Q: What is the target, and where does the binder sit?

A: It is a C40 family peptidase from Flammeovirgaceae, possibly just one domain. The site spans two exposed strand edges, a helix and neighbouring loops. All structures and outcomes here come from computer prediction, not experiment.

Q: The target sequence is: MEGISFITDKYGYKKQVVVDIDLHGKLLKKLFKKLDLETEDRVDVSPRTLHVNGGGGIEPIPVSTSQIEEVKNQKQIEIEEEEKKEIENTSFIQPDSVLSAMTLEDQEKALKIQAILEKAESLIGTPYSFGGVDNSGIDCSGFTSLSFGAAEIALPRISKDQSLVGNAITQTELKPGDLVFFGTGTPNSVNHVGIVAEANSPEDIKFIHASSSKGVTISSLNSGYWSGVYIKAKRVV

The starting minibinder, 75 residues long, is: MEIELIFMIKIGEKTYLYYKDENGVYKLKPEDSDEAVAEIRTNKDGRRFLFINIEEFISKKGLLILKAFFEEVMQ

The predicted pose of the binder on its target:
């Protein structure tokens, strides 16, 4: 059909549909109206407008999350109430008295993990920004890359590629400093990542990540949502 | 150009962000993702093309998101 095509992977499986909306826009509009979907779920559209204070030419882009500041008054989102207590109860390991009993290699790993977690904690509250890599705005894989950079460990920029490095770790083996990966869009397709901050038991694991709704925050791996979208974990240190 | 957040689309517990990237491409992504699942590109002749990740939009919920996205874009 003219104006409709597919993008395939190297095995010929269709991954994307491409539609010429200037040719088929009216047809698509009719089809969507006719579909008038029989669903219990509501679709809520909330307008947000960001304006750019760009100079001439290409400039370093402060991510436009500053306009989302108007949302800071926000909607004291009821969902925050469940996660606030987790932030207040977070405790990071300070094993100063133990370091002298460890091997030199184990001491070096412990110091690297400490540096990663200290950097990650310093970023708590940083607004989420797609493509962001610094304190003005940061995305999920930018957050992990910046945090690991404090220990001089380079991670790939994209969460899917980060999920391919390091050693595979089961959920019962999780420790502070491990990377945890999620599929929040397509099932079993990595698109989100965080750093384990606390692993008291397999049923009590907390991770730091850049959430689009809350910025850099701590969440429970054992919550219904995060446990439902969890894919795998990796140990890089 | 900077990234411009235009609107959010919620269905159930899922939230999608509609935004314009630094290259002027309109994109839709899940809230907690670093990957877009749909986008609109304009070719040199001004024709607009909608790119849709098939896996994301097979379900009824996915079709509702796509409908809302398309209707807002075509306004």
């Amino acid at each position: 059909m003219e104006g409709i095509s597919f993008i395939t992977d190297k095995y010929g499986y269709k991954k994307q549909v491409v539609v010429d909306i200037d040719l088929h826009g009216k047809l698509l509009k009719k089809l969507f109206k006719k579909l008038d979907l029989e669903t219990e779920d509501r679709v809520d559209v909330s307008p947000r407008t960001l304006h750019v204070n760009g100079g001439g030419g290409i400039e370093p882009i402060p991510v436009s999350t500053s306009q989302i500041e108007e949302v800071k008054n926000q909607k004291q989102i009821e969902i925050e109430e469940e996660e606030k207590k987790e932030i207040e109860n977070t405790s990071f390991i300070q094993p100063d008295s133990v370091l002298s009993a460890m091997t030199l290699e184990d001491q070096e790993k412990a110091l690297k993990i400490q540096a990663i977690l200290e950097k990650a904690e310093s970023l708590i509250g940083t607004p989420y920004s797609f493509g962001g890599v610094d304190n003005s705005g940061i995305d999920c894989s930018g957050f992990t890359s910046l945090s690991f950079g404090a220990a001089e460990i380079a991670l790939p920029r994209i969460s899917k590629d980060q999920s391919l490095v390091g050693n595979a770790i089961t959920q019962t083996e999780l420790k502070p400093g491990d990377l945890v990966f999620f599929g929040t869009g397509t099932p079993n397709s990595v698109n989100h990542v965080g750093i384990v901050a606390e692993a008291n038991s397999p049923e009590d694991i907390k991770f730091i990540h850049a959430s689009s709704s809350k910025g850099v925050t701590i969440s429970s791996l054992n919550s219904g949502y995060w446990s439902g979208v969890y894919i795998k974990a990796k140990r890089v240190v | 150009m900077e990234i411009e957040l235009i609107f959010m689309i919620k269905i159930g517990e899922k939230t999608y962000l509609y935004y314009k990237d630094e290259n002027g491409v309109y994109k839709l992504k899940p809230e907690d993702s670093d990957e877009a699942v749909a986008e609109i590109r304009t070719n040199k002749d001004g024709r607009r093309f909608l790119f849709i990740n098939i896996e994301e939009f097979i379900s009824k919920k996915g079709l509702l998101i796509l409908k809302a996205f398309f209707e807002e874009v075509m306004q």

How do they meet?

A: Binder strand 1 pairs with target D44 to R48, and strand 5 with target V17 to I21. The binder's helix lies against target L28 and F32, and its loop around D34 reaches target S141, S159 and N191. Each design makes substitutions in the incumbent, the best binder so far.

Q: Should F7L with L50V bind worse than the incumbent?

A: Yes, it is predicted to. F7 rests on target V45 and P47, and binder L50 on target I21. Smaller side chains may fill these nonpolar spots less well, but the variant has no reliable pose to check.

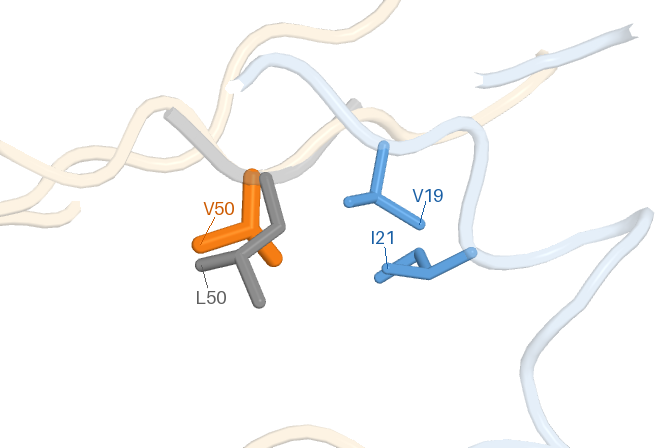
L50V, overlaid on the earlier pose near target V19 and I21, with the old side chain gray, the new orange and target residues blue. The close-ups each come from a single predicted structure, whose polar contacts are dashed; the text follows the consensus of the predictions, so the two can differ.

Q: Do L17V, K61Q and L64M hurt or help?

A: Neither, by prediction. In the helix, M64 trades target T39 for L37, and Q61 only grazes target D41. Binder position 17 makes no lasting contact either way, so the incumbent stays.

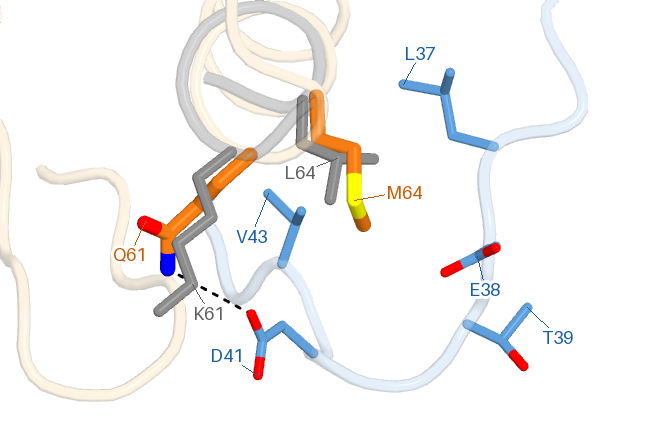
L64M and K61Q near target L37, T39 and D41.

Q: Would ordering G12E with D32T give me a better binder?

A: No, an equivalent one is expected. Loop residue G12 has no stable contact, while D32 hydrogen-bonds to target H192 and S212. The variant's pose is too uncertain to show what threonine preserves.

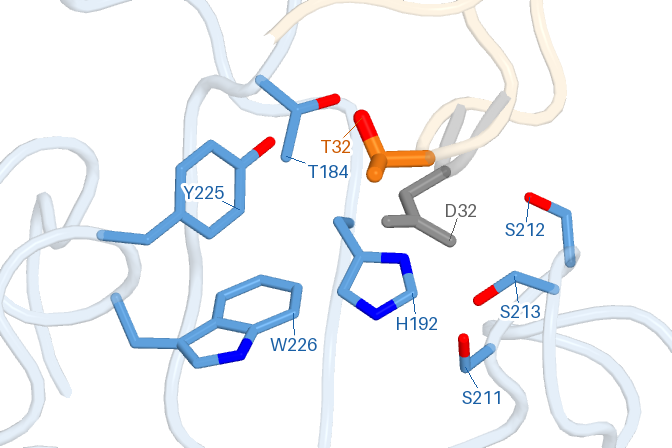
D32T, overlaid on the earlier pose near target H192 and S212.

Q: Suppose F7Y and F70Y are introduced. What happens?

A: Predicted binding improves, making this the incumbent. On strand 1, Y7 keeps target P47 but leaves V45. On the helix, Y70 keeps target I21, L28 and F32 but leaves G25 and K29. The pose shifts, and binder E31 gains a salt bridge to target R48. Tyrosine preserves the aromatic packing, but neither substitution can be credited alone.

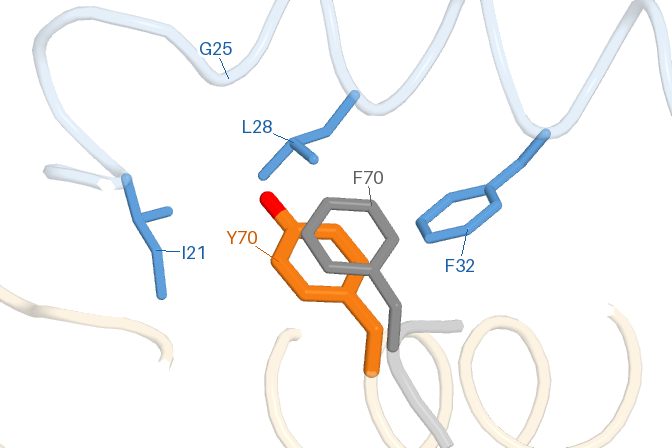
F70Y near target I21, L28 and F32, with the old binder overlaid on the new pose.

Q: Good or bad for binding: I9L with I52V?

A: Good, in the prediction, and both carry forward. L9 reaches target V43 as well as V45, so leucine may fit this nonpolar patch better. On strand 5, V52 keeps the backbone bond to target V17 but sheds packing on V17 and L99, which binder F57 picks up as the pose moves.

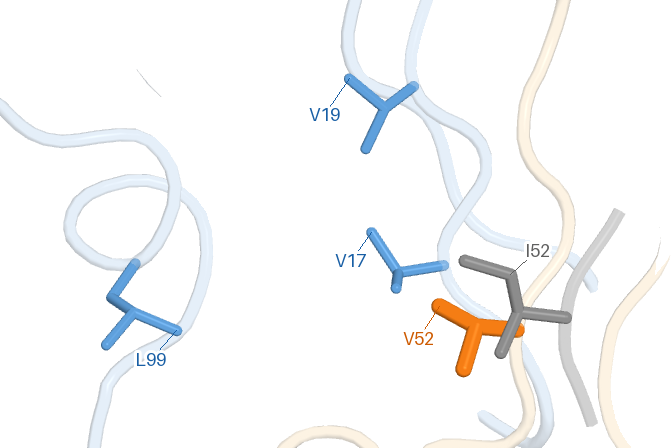
I52V near target V17, V19 and L99.

Q: Should I6V with A68Y bind worse?

A: No, the prediction is about level. V6 keeps its backbone bond to target R48, and helix residue Y68 covers target V45 as well as V43. Binder E72 loses V45, so contact may just be redistributed.

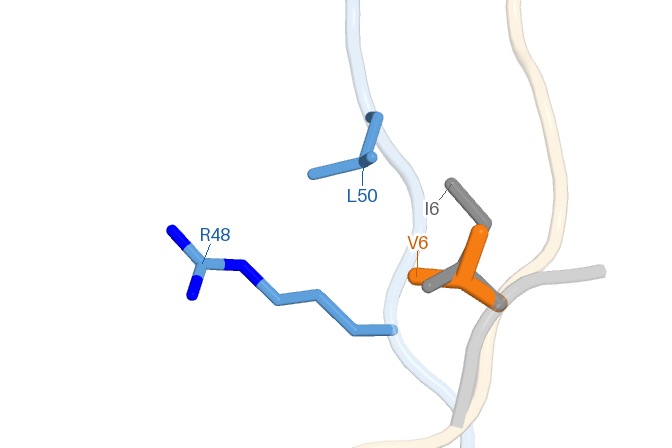
I6V near target R48 and L50, with the old binder overlaid on the new pose.

Q: Do K10M, L50V and I58V hurt or help?

A: They are predicted to hurt. Position 10's backbone bond moves from target D44 to D41, and binder I6 loses its bond to target R48, suggesting that strand 1 slips out of register. V50 keeps its contacts, while V58 loses target Q107. Both designs containing L50V fare worse, though neither isolates it.

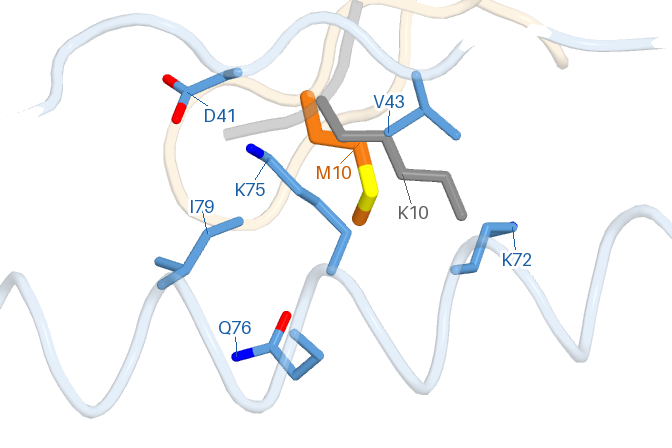
K10M near target D41, V43, K72 and K75, with the old binder overlaid on the new pose.

Q: Would ordering E31W with R48Y give me a better binder?

A: No, a comparable one is predicted. W31 loses the salt bridge to target R48. Binder Y48 gives up another, to target D22, but keeps its backbone bonds, packs on target I158 and hydrogen-bonds to D161. These new contacts may offset the lost charge pairs.

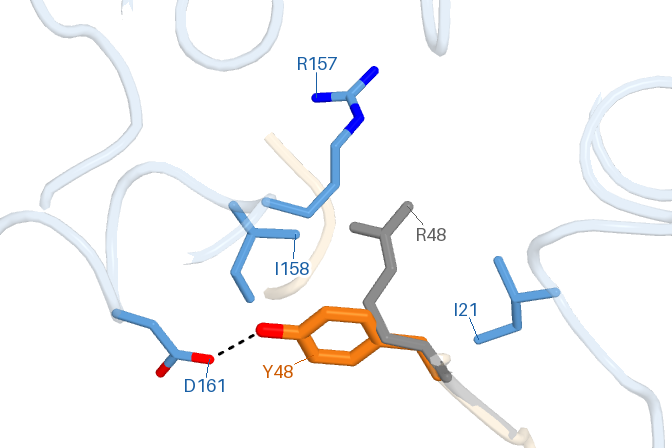
R48Y near target I21, I158 and D161, with the old binder overlaid on the new pose.

Q: Suppose I6L and E31D go in?

A: Little change is expected. L6 stops touching target L50, but its backbone bond to target R48 survives. D31, shorter but still acidic, keeps the salt bridge to that arginine.

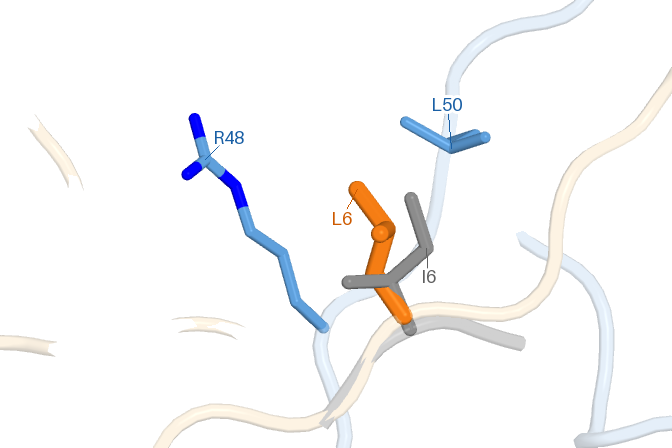
I6L near target R48 and L50, with the old binder overlaid on the new pose.

Q: Good or bad: F49N, E72Y and Q75M?

A: Neither, as modelled. On strand 5, N49 keeps target V18 but loses D20. Y72 lies on target V45 as glutamate does, and the terminal residue stays free. The ring at 49 seems dispensable in this combination.

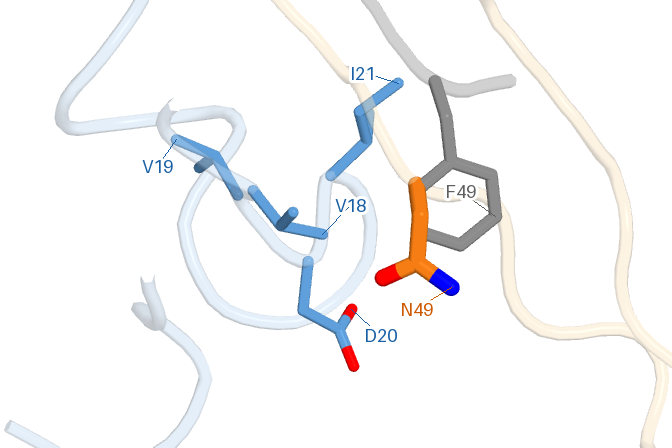
F49N near target V18 and D20.

Q: Should I3V with V52I bind worse?

A: No, it should bind about the same. V3 settles on target T49, which I3 only brushes, and I52 keeps the backbone bond to target V17. Since restoring isoleucine costs little, I9L may explain the earlier gain, though I3V clouds the comparison.

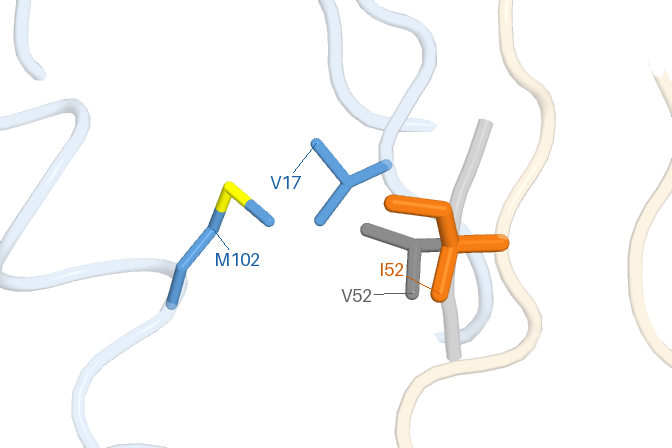
V52I near target V17 and M102.

Q: Do I6F, F49L and E72A hurt or help?

A: Neither is predicted. F6 leaves target R48 and L50 for I58, losing its backbone bond. L49 keeps target D20 but not V18, and A72 leaves V45. The contacts do not explain why these losses are tolerated.

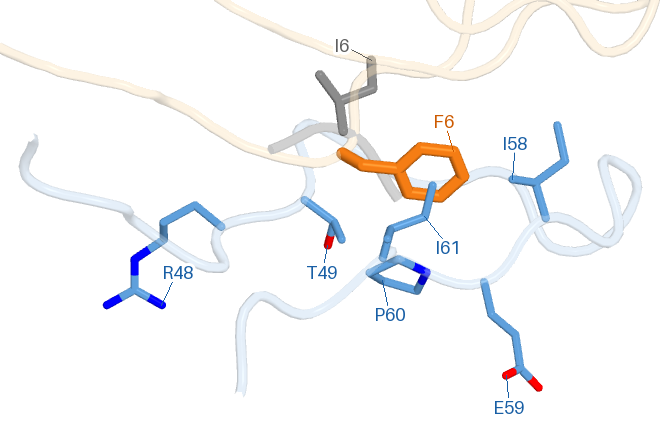
I6F near target R48 and I58, with the old binder overlaid on the new pose.

Q: Would ordering E4Q with I40T give me a better binder?

A: No, a far worse one is predicted, with no dependable pose. E4 merely skims the target, whereas I40, on strand 4, packs against target I21. A smaller, polar threonine might undermine that hydrophobic contact, but E4Q could contribute too.

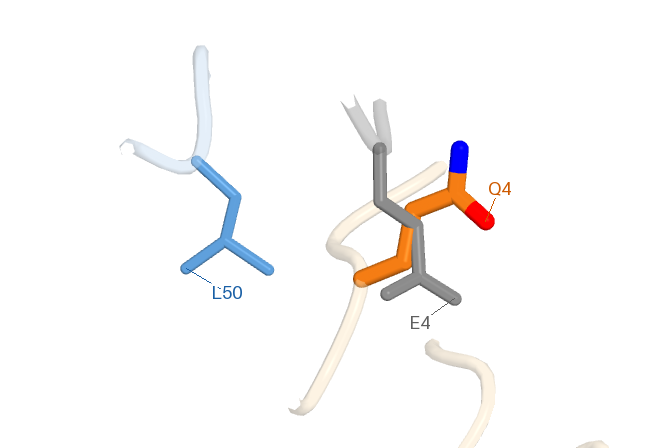
E4Q, overlaid on the earlier pose near target L50.

Q: Suppose K29Y, S33G and F49Y are introduced?

A: Predicted binding improves greatly, and this becomes the incumbent. K29 and S33 have no stable contacts in the previous pose. Now Y29 packs on target F130, joined by binder L17 and Y19, while G33's backbone hydrogen-bonds to target Y128. Y49 retains target V18 and D20. An aromatic cluster and a more pliable loop are plausible reasons, though the three effects cannot be separated.

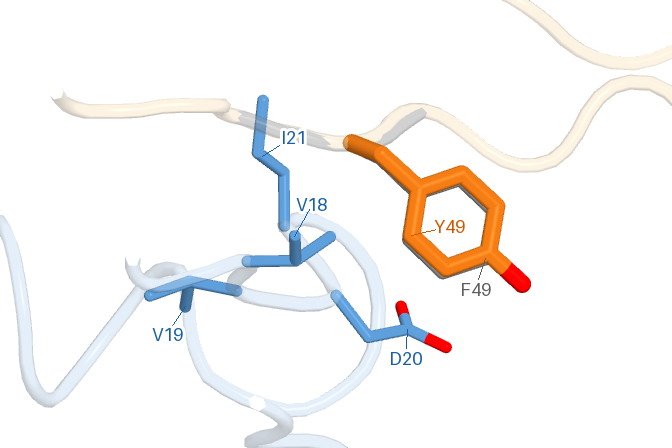
F49Y near target V18 and D20, with the old binder overlaid on the new pose.

Q: Good or bad: E4D, I11V and D34E?

A: Very bad, by prediction. Position 4 remains marginal, V11 still touches target V43, and E34 keeps the bonds to target S141, S159 and N191. However, binder E55 loses target K160 and S189. The longer acid may disturb the neighbouring loops, but the contacts explain little of so large a drop.

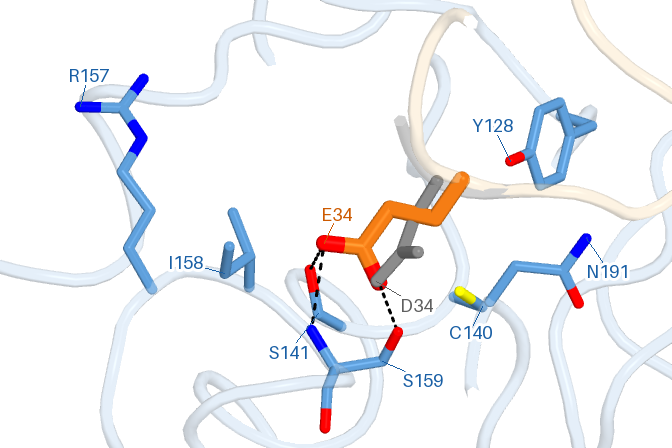
D34E near target S141, S159 and N191.

Q: Should L5R, G33S and I54K bind worse?

A: Yes, worse is the prediction. Loop residue I54 nestles among target F6 and K14 to V17, whereas K54 keeps only the backbone bond to K15. Putting a charge in that hydrophobic seat is the likeliest cost. S33 keeps target Y128 and adds N191, while R5 loses only a glancing contact.

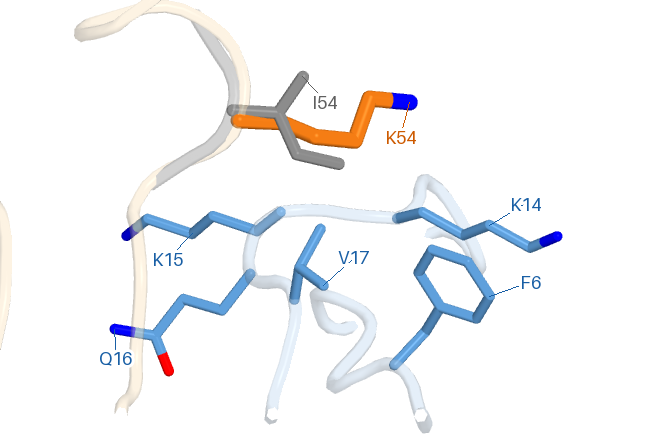
I54K near target F6, K15 and V17.

Q: Do M8E and I11L hurt or help?

A: They are predicted to hurt badly. E8 gains a salt bridge to target R48, and L11 keeps target V43. But the pose shifts, and binder L17 and Y19 leave target F130. The new charge pair may not repay that lost packing.

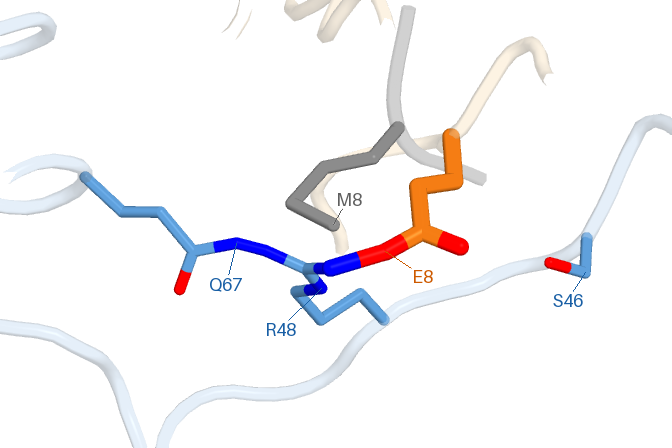
M8E near target S46 and R48.

Q: Would ordering D45K with K60Y give me a better binder?

A: No, a much worse one is expected. Binder position 45 stays off the target. Y60 adds hydrogen bonds to the backbone of target L35 and T39, yet binder M8 loses target R48, and E55 loses target K160 and S189. The cause is unclear, but extra local contacts do not guarantee a gain.

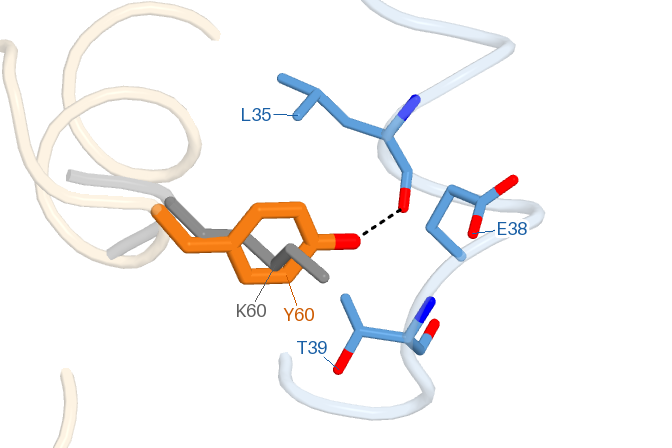
K60Y near target L35, E38 and T39, with the old binder overlaid on the new pose.

Q: Which design is best overall?

A: The one carrying F7Y, I9L, K29Y, S33G, F49Y, I52V and F70Y. It has a confidently modelled interface and is predicted to bind far better than the start.

Its sequence is: MEIELIYMLKIGEKTYLYYKDENGVYKLYPEDGDEAVAEIRTNKDGRRYLFVNIEEFISKKGLLILKAFYEEVMQ

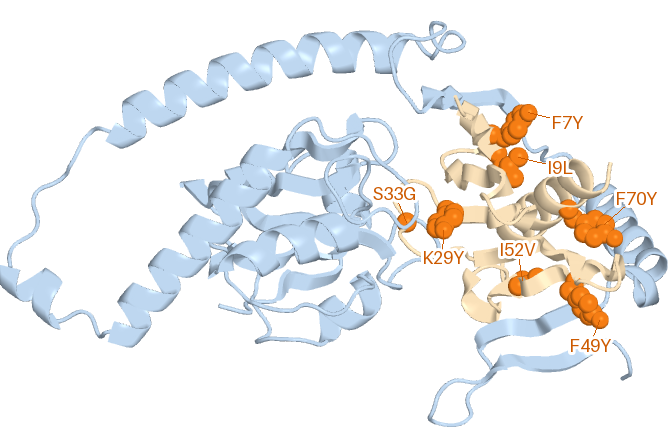
The final complex, with the target pale blue, the binder pale orange and side chains that differ from the start as orange spheres.

Q: What does this target want from a binder?

A: The predictions favor backbone pairing along both target strand edges, through binder positions 6, 8 and 10 and positions 48, 50, 52 and 54. Around that, they favor nonpolar packing: Y7 and L9 on target P47, V45 and V43; I40, L50 and Y70 around target I21; I54 by target F6; and L17, Y19 and Y29 on target F130.

The loops favor polar partners, with binder D32 at target S212, D34 at target S141 and S159, and E55 at target K160, plus a flexible glycine at 33. Binder positions 6, 31, 49 and 72 tolerate varied side chains.

Since substitutions come in groups, the cautions are inferences. The predictions disfavor shrinking binder 50, making 40 polar, charging 8 or 54, lengthening D34, and adding contacts that displace strand 1 or cost the hold on target F130 and K160.